User: The target is a tyrosine-type recombinase/integrase from an Acidobacteriota bacterium. The site I want to cover poses a mixed problem: greasy patches and aromatic rings sit beside histidines, an arginine and an aspartate, so a binder has to bury nonpolar surface without leaving charges unanswered. The partner is a 63-residue helical minibinder.
Target sequence: MPTESSKTIDQNAKNFLTTSEMKKFLAAARKSRHGVRNFCLMLTAYRHGLRVSELVDIRLKDLDLETGRLYVRRLKGSLSTHQPIEGDELRAIRAWLRERENYPNSSSNYLYLSERGPMTRQSINYLVEQTGKRAKLNFKVNPHMLRHSTGYYLANKGCDTRLIQDYLGHKNITHTVRYTRTAAHRFEGLWR
Starting binder: DIQILLRAFRKVYDRFSKKLGTSDIEDLLNNPDFRGQAEWFWNFFFKDMGITFEEFLEKVERA

Predicted starting complex, target first:
């Protein structure tokens, strides 16, 4: 719900989507031409706080649909984690995988495909912006805002800041500490 | 709106204050774990809003 300041809000100061705005954004993604893919893709980006480069790099082997886990491979120097996939996201992934079988290059190891092959960073940037327009949000949406929205959601839920930091894959400290901080069970329940 | 975020970090401040036996922000910042969490939280949520680290800490103290 917008505050009184929303009438004078500086577009440059908007850096995340509220829960209400995220619902509109995801609904808009589902209504697009490639709605099953786009909904799944945007939901994945949001639920796991992904940078666009991380999103395009997801491989089928990173998914464990039996246990509902995603290996979130982060950029070099950042903390990679195993994270749970909640039921709604799991259903979205399964729906996408069924449609993915009909895409060109369905033999690819990459999770997200366009009709021209694995999706590119440029395609994702464009898709996110167009989805924001379709959702009729009063500001432009970019992929970093989805990741900031993950942080905002978790902070608002009252999660410990060290947990949020690890979940979002911020700078590694040590190899040994990294292993103890990456286990999926640490992140159970965050999106329930 | 920034108040939700400030209250979230205020919980961290309160936990460290209780653990360390001080409410003095300078004493808390001498603890590397508290400093690291404060710097990360500020950098992720507030730096792009043009709020300095010192302003963030002042706002947390009043939250």
């Amino acid at each position: 719900m917008p505050t009184e300041s929303s009438k004078t809000i500086d577009q440059n100061a908007k850096n995340f989507l509220t829960t209400s705005e995220m619902k509109k954004f995801l609904a808009a993604a589902r209504k697009s031409r490639h709605g099953v893919r786009n909904f799944c893709l945007m939901l994945t980006a949001y639920r796991h706080g992904l940078r666009v480069s991380e999103l395009v790099d997801i491989r089928l082997k990173d998914l464990d649909l039996e246990t509902g886990r995603l290996y979130v491979r982060r950029l070099k120097g950042s903390l990679s984690t195993h994270q749970p996939i909640e039921g709604d996201e799991l259903r979205a992934i399964r729906a996408w995988l069924r449609e993915r079988e009909n895409y060109p290059n369905s033999s690819s190891n990459y999770l997200y495909l366009s009709e021209r092959g694995p999706m590119t960073r440029q395609s994702i940037n464009y898709l996110v912006e167009q989805t924001g327009k379709r959702a009729k949000l009063n500001f432009k949406v970019n992929p970093h805002m989805l990741r900031h929205s993950t942080g905002y959601y978790l902070a608002n839920k009252g999660c410990d800041t060290r947990l949020i930091q690890d979940y979002l894959g911020h700078k590694n400290i040590t190899h040994t500490v990294r292993y103890t901080r990456t286990a999926a069970h640490r992140f159970e329940g965050l999106w329930r | 709106d920034i108040q939700i975020l400030l209250r979230a970090f205020r919980k961290v401040y309160d936990r460290f204050s209780k653990k360390l036996g001080t409410s003095d922000i300078e004493d808390l910042l001498n603890n590397p774990d508290f400093r690291g969490q404060a710097e990360w939280f500020w950098n992720f949520f507030f730096k792009d809003m043009g709020i300095t680290f010192e302003e963030f800490l002042e706002k947390v103290e009043r939250a």

Model: One caution first: the structures and the binding outcomes here all come from computer modelling, and none has been measured. In the starting model, helices 1 and 3 of the binder form the contact surface. F44 and F45 on helix 3 pack on the target's H148, L168, G151 and Y152, while W40 covers I164, Q165, L168 and H170. The binder's R15 and D33 pair with the target's D160 and R162.

User: Start on helix 1 with I to M at position 4. I4 packs on the target's N156. After that substitution, does the binder bind more or less avidly?

Model: More avidly, the model predicts, so M4 carries forward. M4 now reaches the target's F16, T18 and Y152. Methionine is longer and more flexible than isoleucine, which may help it find these neighbors.

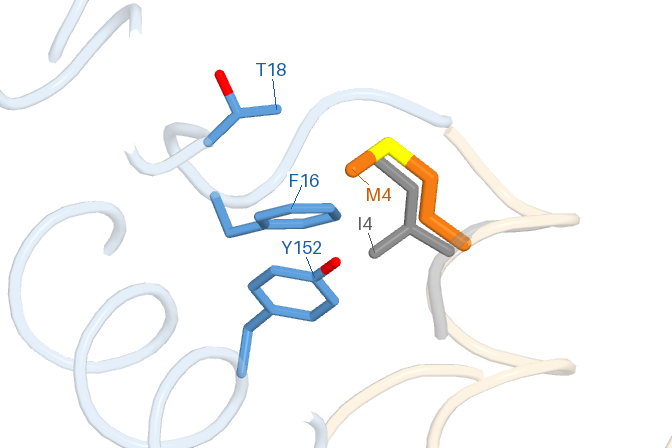
I to M at position 4, with the old side chain in gray, the new one in orange and the target's F16, T18 and Y152 in blue. Here and below, any dashes link polar atoms that lie close in one sampled model; some don't hold up in repeat predictions, and the text doesn't count them.

User: Next door, L5 packs on the target's F16 in the running best. Does L to F at position 5 improve binding, or is it a liability?

Model: It's a serious liability by prediction, and L5 stays. The model finds no placement it trusts, so there are no new contacts to read. The larger, rigid ring may simply not fit where leucine did.

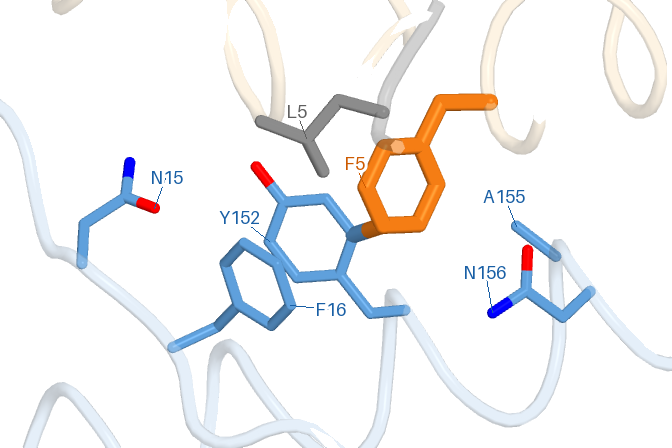
L to F at position 5, near the target's N15, F16, Y152, A155 and N156.

User: On helix 3, F45 packs on the target's H148, G151 and Y152, and its backbone hydrogen-bonds to N15. Should I expect F to R at position 45 to boost binding?

Model: No, expect a steep decline; the running best keeps F45. The predicted pose is unreliable here too. A likely reason is that arginine puts a positive charge where an aromatic ring had been packing.

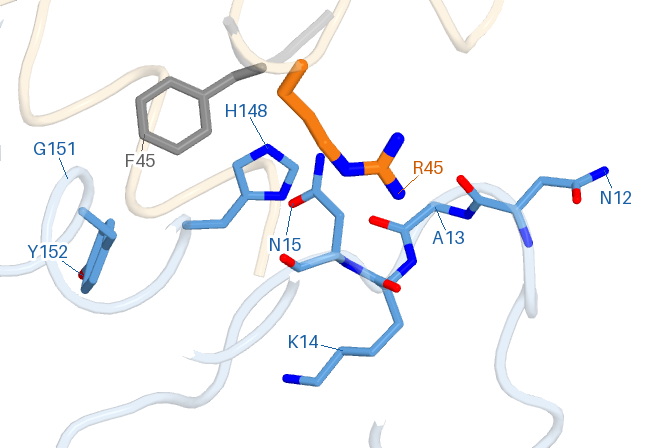
F to R at position 45, near the target's N15, H148, G151 and Y152.

User: K19, toward the end of helix 1, has no steady contact with the target. Would a K to E variant at position 19 bind less well than the running best?

Model: Yes, less well, according to the model, so K19 remains. E19 touches nothing steadily either, but the whole pose shifts. M4 gains N156 and R15 gains a salt bridge with D160, while M4 loses T18, L5 loses F16 and A8 loses N156. That mixed exchange doesn't clearly explain the decline.

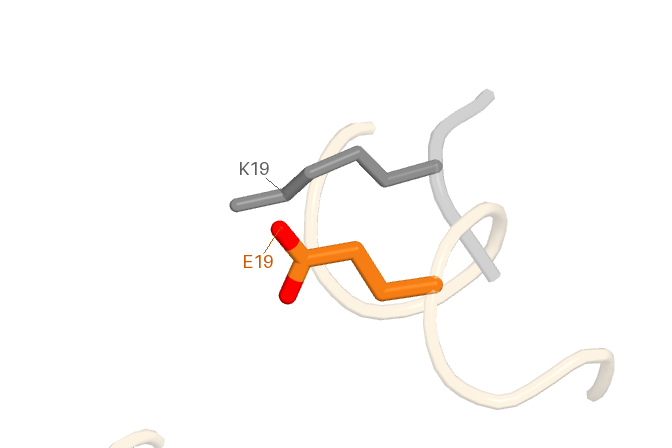
K to E at position 19, where no target residue is close enough to be drawn.

User: Now two at once: K to L at position 11 and F to L at position 44. K11's side chain hydrogen-bonds to the backbone of the target's N156, and F44 packs on R147, H148, L168 and H170. Is binding more or less avid?

Model: Far less avid, by prediction, and neither substitution is kept. The model offers no dependable pose. One change gives up a charged, hydrogen-bonding side chain and the other an aromatic ring; either loss could matter, and this design can't separate them.

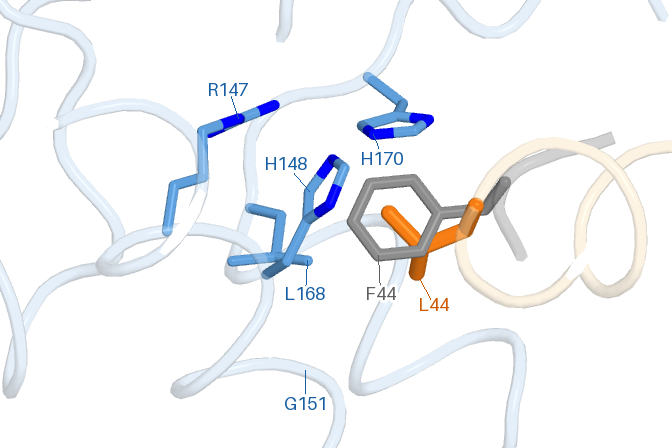
F to L at position 44, near the target's R147, H148, G151, L168 and H170.

User: Another pair: R to Y at position 15 and F to T at position 45. R15's side chain hydrogen-bonds to the backbone of the target's G158, and F45 has the contacts you described. Improvement or liability?

Model: A heavy liability, the model suggests, so both original residues stay. Again there is no trustworthy pose. Threonine is much smaller and more polar than phenylalanine, and tyrosine lacks arginine's charge, but the blame can't be divided between them.

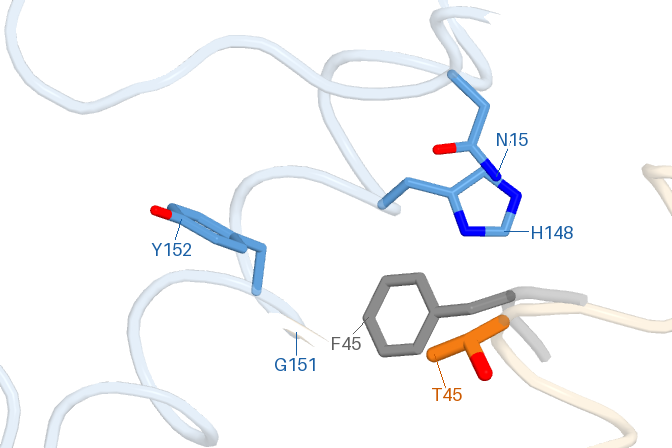
F to T at position 45, near the target's N15, H148, G151 and Y152.

User: Then take position 45 alone, F to A. The ring still packs on H148, G151 and Y152 in the running best. Should I expect a boost?

Model: No, expect a large drop; F45 is retained. The model can't place this variant confidently. Alanine removes nearly all of the side chain, so lost nonpolar packing is the probable cause.

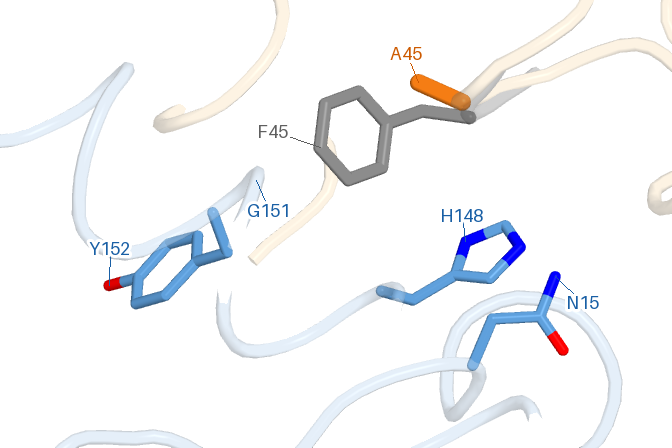
F to A at position 45, near the target's N15, H148, G151 and Y152.

User: What about a gentler change, F to Y at position 44? It keeps a ring beside R147, H148, L168 and H170. Would it bind less well than the running best?

Model: Yes, much less well in the predictions, and F44 stays. No firm pose emerges. Tyrosine differs only by a hydroxyl, so the added polar group may be poorly tolerated in this packing.

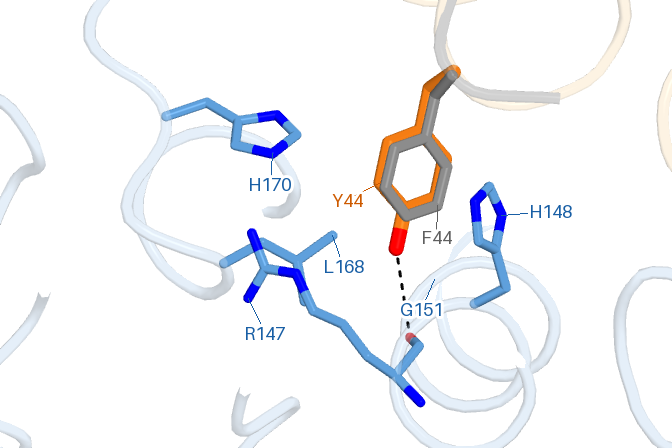
F to Y at position 44, near the target's R147, H148, G151, L168 and H170.

User: Back on helix 1, V12 only grazes the target's T161. With V to T at position 12, is binding more or less avid?

Model: More avid, the model predicts, and T12 joins M4 in the running best. T12 packs on T161 and hydrogen-bonds to it. Threonine is close to valine in size but brings a hydroxyl, a plausible match for the target's own. The pose also shifts: F9 now packs on T161, M4 trades T18 and Y152 for A155 and N156, and L5 leaves F16.

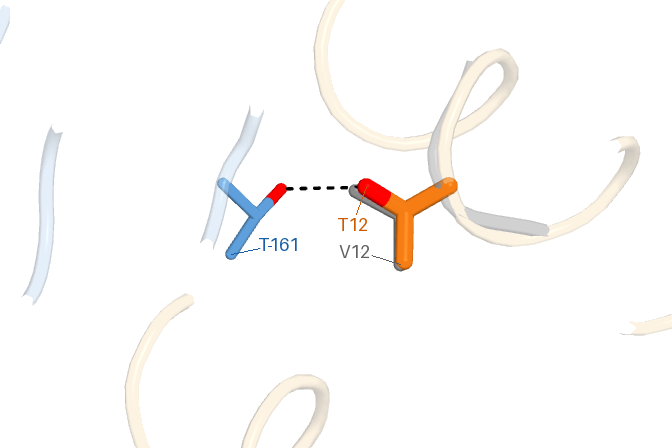
V to T at position 12, beside the target's T161.

User: In this new pose L5 packs on Y152. Does L to M at position 5 improve binding, or is it a liability?

Model: It's a liability, by prediction, so L5 stays. M5 keeps Y152 and adds A155, but the neighboring M4 loses A155. The contacts nearly balance, so they don't account for the result.

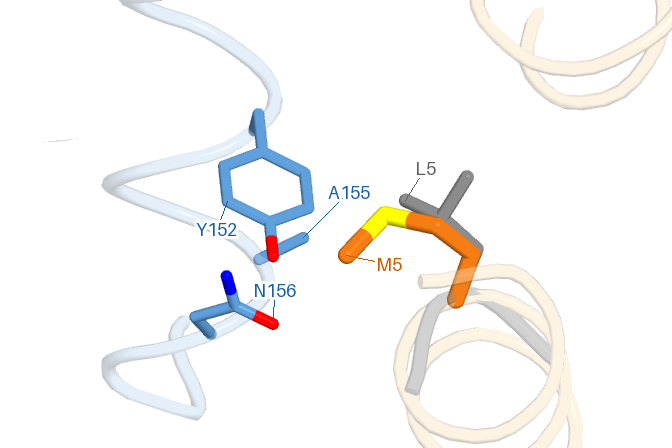
L to M at position 5, near the target's Y152, A155 and N156.

User: F44 now packs on R147, H148, G151 and L168, with a hydrogen bond from its backbone to H148. Should I expect F to H at position 44 to help?

Model: No, expect a sharp decline; F44 is kept. H44 retains the backbone hydrogen bond and its packing on H148 and L168, but loses R147 and G151. Elsewhere M4 gains Y152 and W40 gains T161, which doesn't rescue the design. Histidine's ring is smaller and more polar, probably a poorer fit for nonpolar packing.

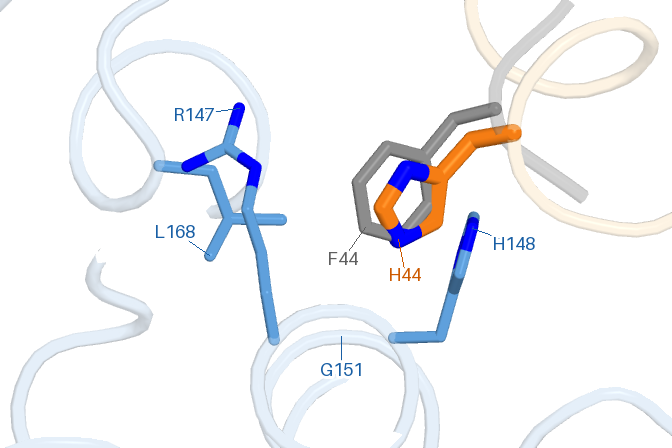
F to H at position 44, near the target's R147, H148, G151 and L168.

User: F45 packs on G151 and Y152 in this pose. Would F to L at position 45 bind less well than the running best? Leucine is at least greasy.

Model: Yes, far less well, the model indicates, and F45 remains. L45 makes only slight contact with N15, H148, G151, Y152 and A155. W40 picks up T161 and F41 picks up A155, while M4 loses A155. Being nonpolar seems not to be enough; leucine lacks the breadth of the aromatic ring.

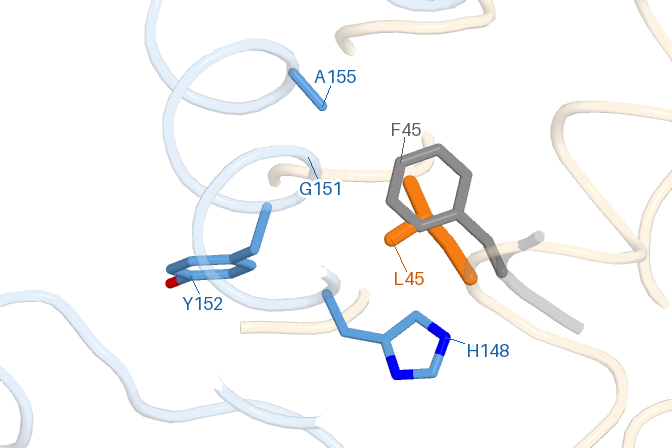
F to L at position 45, near the target's H148, G151, Y152 and A155.

User: D33, on helix 3, forms a salt bridge with the target's R162. After D to K at position 33, is binding more or less avid?

Model: Less avid, by prediction, so D33 stays. K33 has no steady contact. The pose shifts, with M4 moving to F16, T18 and Y152 and away from A155 and N156, and F9 losing T161. The likeliest reason is charge: a salt bridge disappears, and lysine has the same sign as R162.

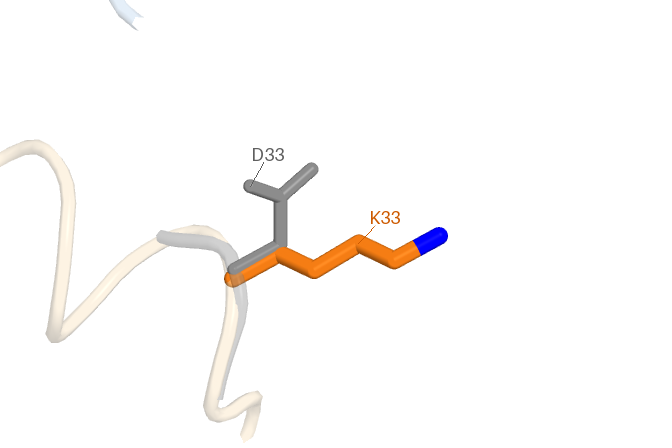
D to K at position 33, where no target residue is close enough to be drawn.

User: Another pair on helix 3: G to L at position 36 and Q to R at position 37. G36 lightly touches the target's Q165, and Q37 packs on T161 and R162. Improvement or liability?

Model: The pair is predicted to improve binding, and both substitutions carry forward. R37 forms a salt bridge with D160, hydrogen-bonds to T161 and still packs on R162, despite the like charge there. L36 makes only light contact with R162 and Q165. R37's opposite charge to D160 is a plausible contributor, but the two changes were not separated.

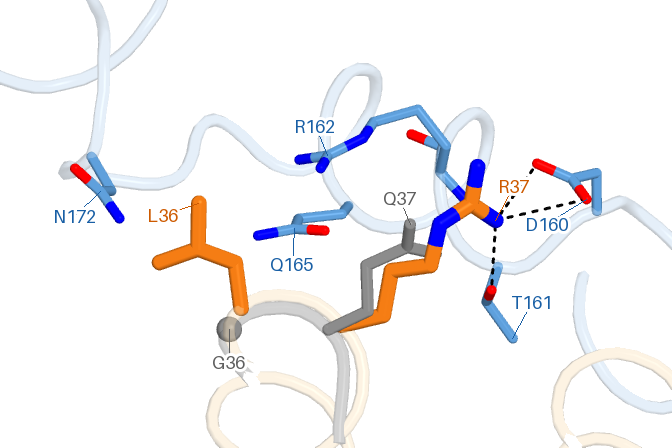
G to L at position 36 and Q to R at position 37, near the target's D160, T161, R162 and Q165.

User: Now R to N at position 37 together with F to Y at position 45. That puts R37's contacts at stake, along with F45's packing on G151 and Y152. Should I expect a boost?

Model: No, expect a large decline; R37 and F45 both stay. N37 packs on T161 and hydrogen-bonds to the backbone of R162, but the salt bridge with D160 is gone. Y45 gains hydrogen bonds to the backbones of H148 and Y152, yet packs only on H148. The pose shifts as well. Lost charge pairing and lost ring packing are both candidates, and the design can't tell them apart.

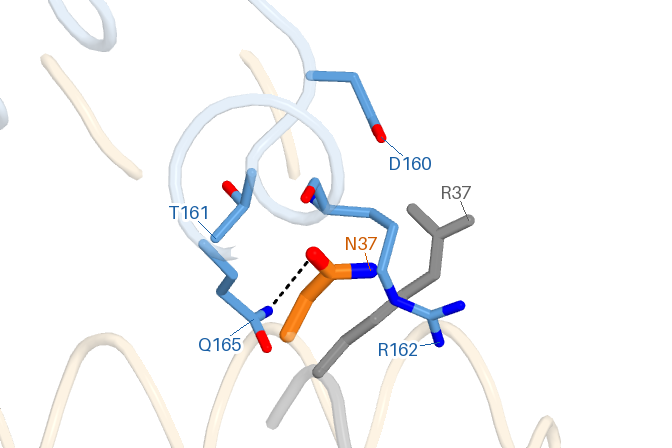
R to N at position 37, near the target's D160, T161, R162 and Q165.

User: M49, farther along helix 3, just brushes the target's N15 and Y152. Would M to Y at position 49 bind less well than the running best?

Model: Yes, less well, in the model's estimate, so M49 stays. Y49 actually gains contacts: it packs on A13 and N15, and hydrogen-bonds to N15 and to the backbone of A13. Those gains don't explain the decline; more contacts need not mean a better predicted binder.

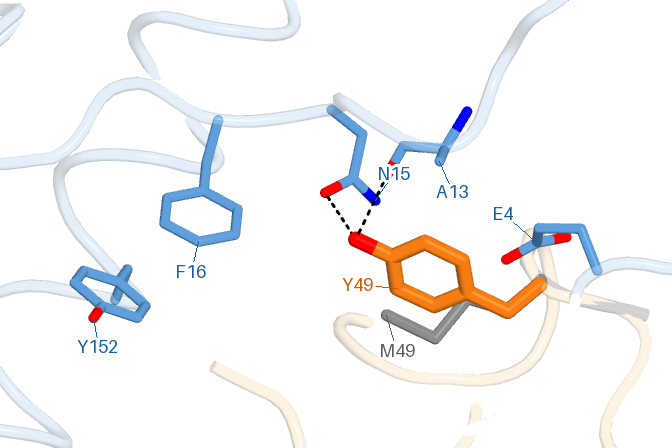
M to Y at position 49, near the target's A13, N15, F16 and Y152.

User: Position 5 once more, this time L to E, where L5 packs on Y152. More or less avid?

Model: Far less avid, the model predicts, and L5 is kept. No reliable pose comes out. Glutamate places a negative charge where a nonpolar side chain had been packing, which is probably costly.

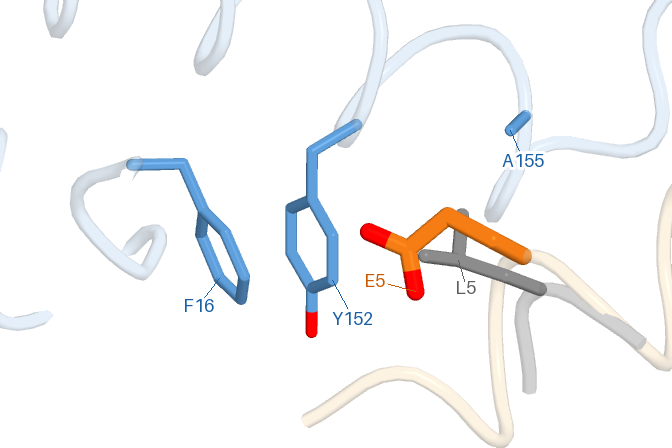
L to E at position 5, near the target's F16, Y152 and A155.

User: One more pair: K to L at position 11 and F to M at position 41. K11 now only brushes G158, and F41 packs on T161. Does the pair help, or is it a liability?

Model: It's a marked liability by prediction, and both original residues stay. L11 has no steady contact, M41 still packs on T161, and F44 loses G151. Losing the ring at 41 or the charge at 11 might contribute, but the contacts don't settle which matters.

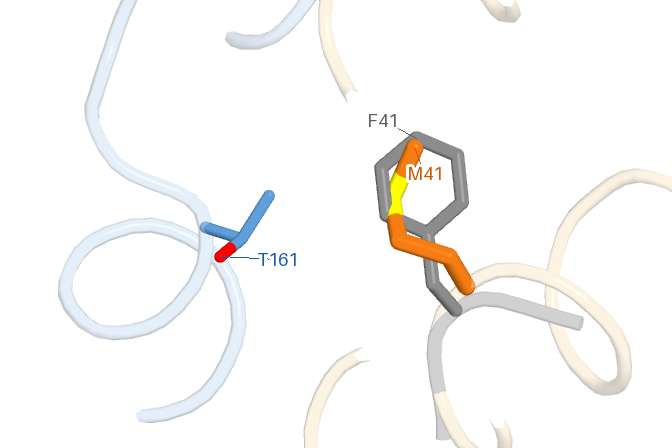
F to M at position 41, beside the target's T161.

User: So which design stands as the overall best, and what does this target want from a binder?

Model: The overall best is the start with M4, T12, L36 and R37, and it is predicted to bind far better than the start.
Final binder: DIQMLLRAFRKTYDRFSKKLGTSDIEDLLNNPDFRLRAEWFWNFFFKDMGITFEEFLEKVERA

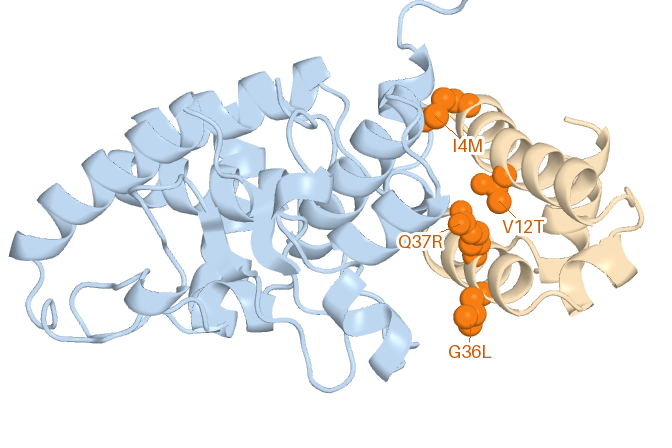
The whole final complex, with the target in pale blue, the binder in pale orange and the changed side chains as orange spheres.

Model: The predictions favor a nonpolar core with charges matched around it. Phenylalanine is the side chain to keep at 44 and 45, against R147, H148, G151, L168 and Y152. At 45, arginine, alanine and leucine each cost a lot on their own, as did tyrosine and histidine at 44, so neither grease alone nor a ring alone appears sufficient. W40 covers I164, Q165, L168 and H170, though no alternative was tested.

On helix 1, the predictions favor leucine at 5, where phenylalanine, methionine and glutamate all did worse. They prefer methionine to isoleucine at 4, and threonine to valine at 12, where it can hydrogen-bond to T161.

For charge, they favor an acid at 33 facing R162, and lysine there is best avoided. Arginine at 37 can pair with D160, as R15 does, but its benefit arrived together with L36. The evidence at 11, 15 and 41 is also tangled with other changes, so keeping K11, R15 and F41 is the cautious choice. Finally, the declines at 19 and 49 are a reminder that counting contacts doesn't explain everything.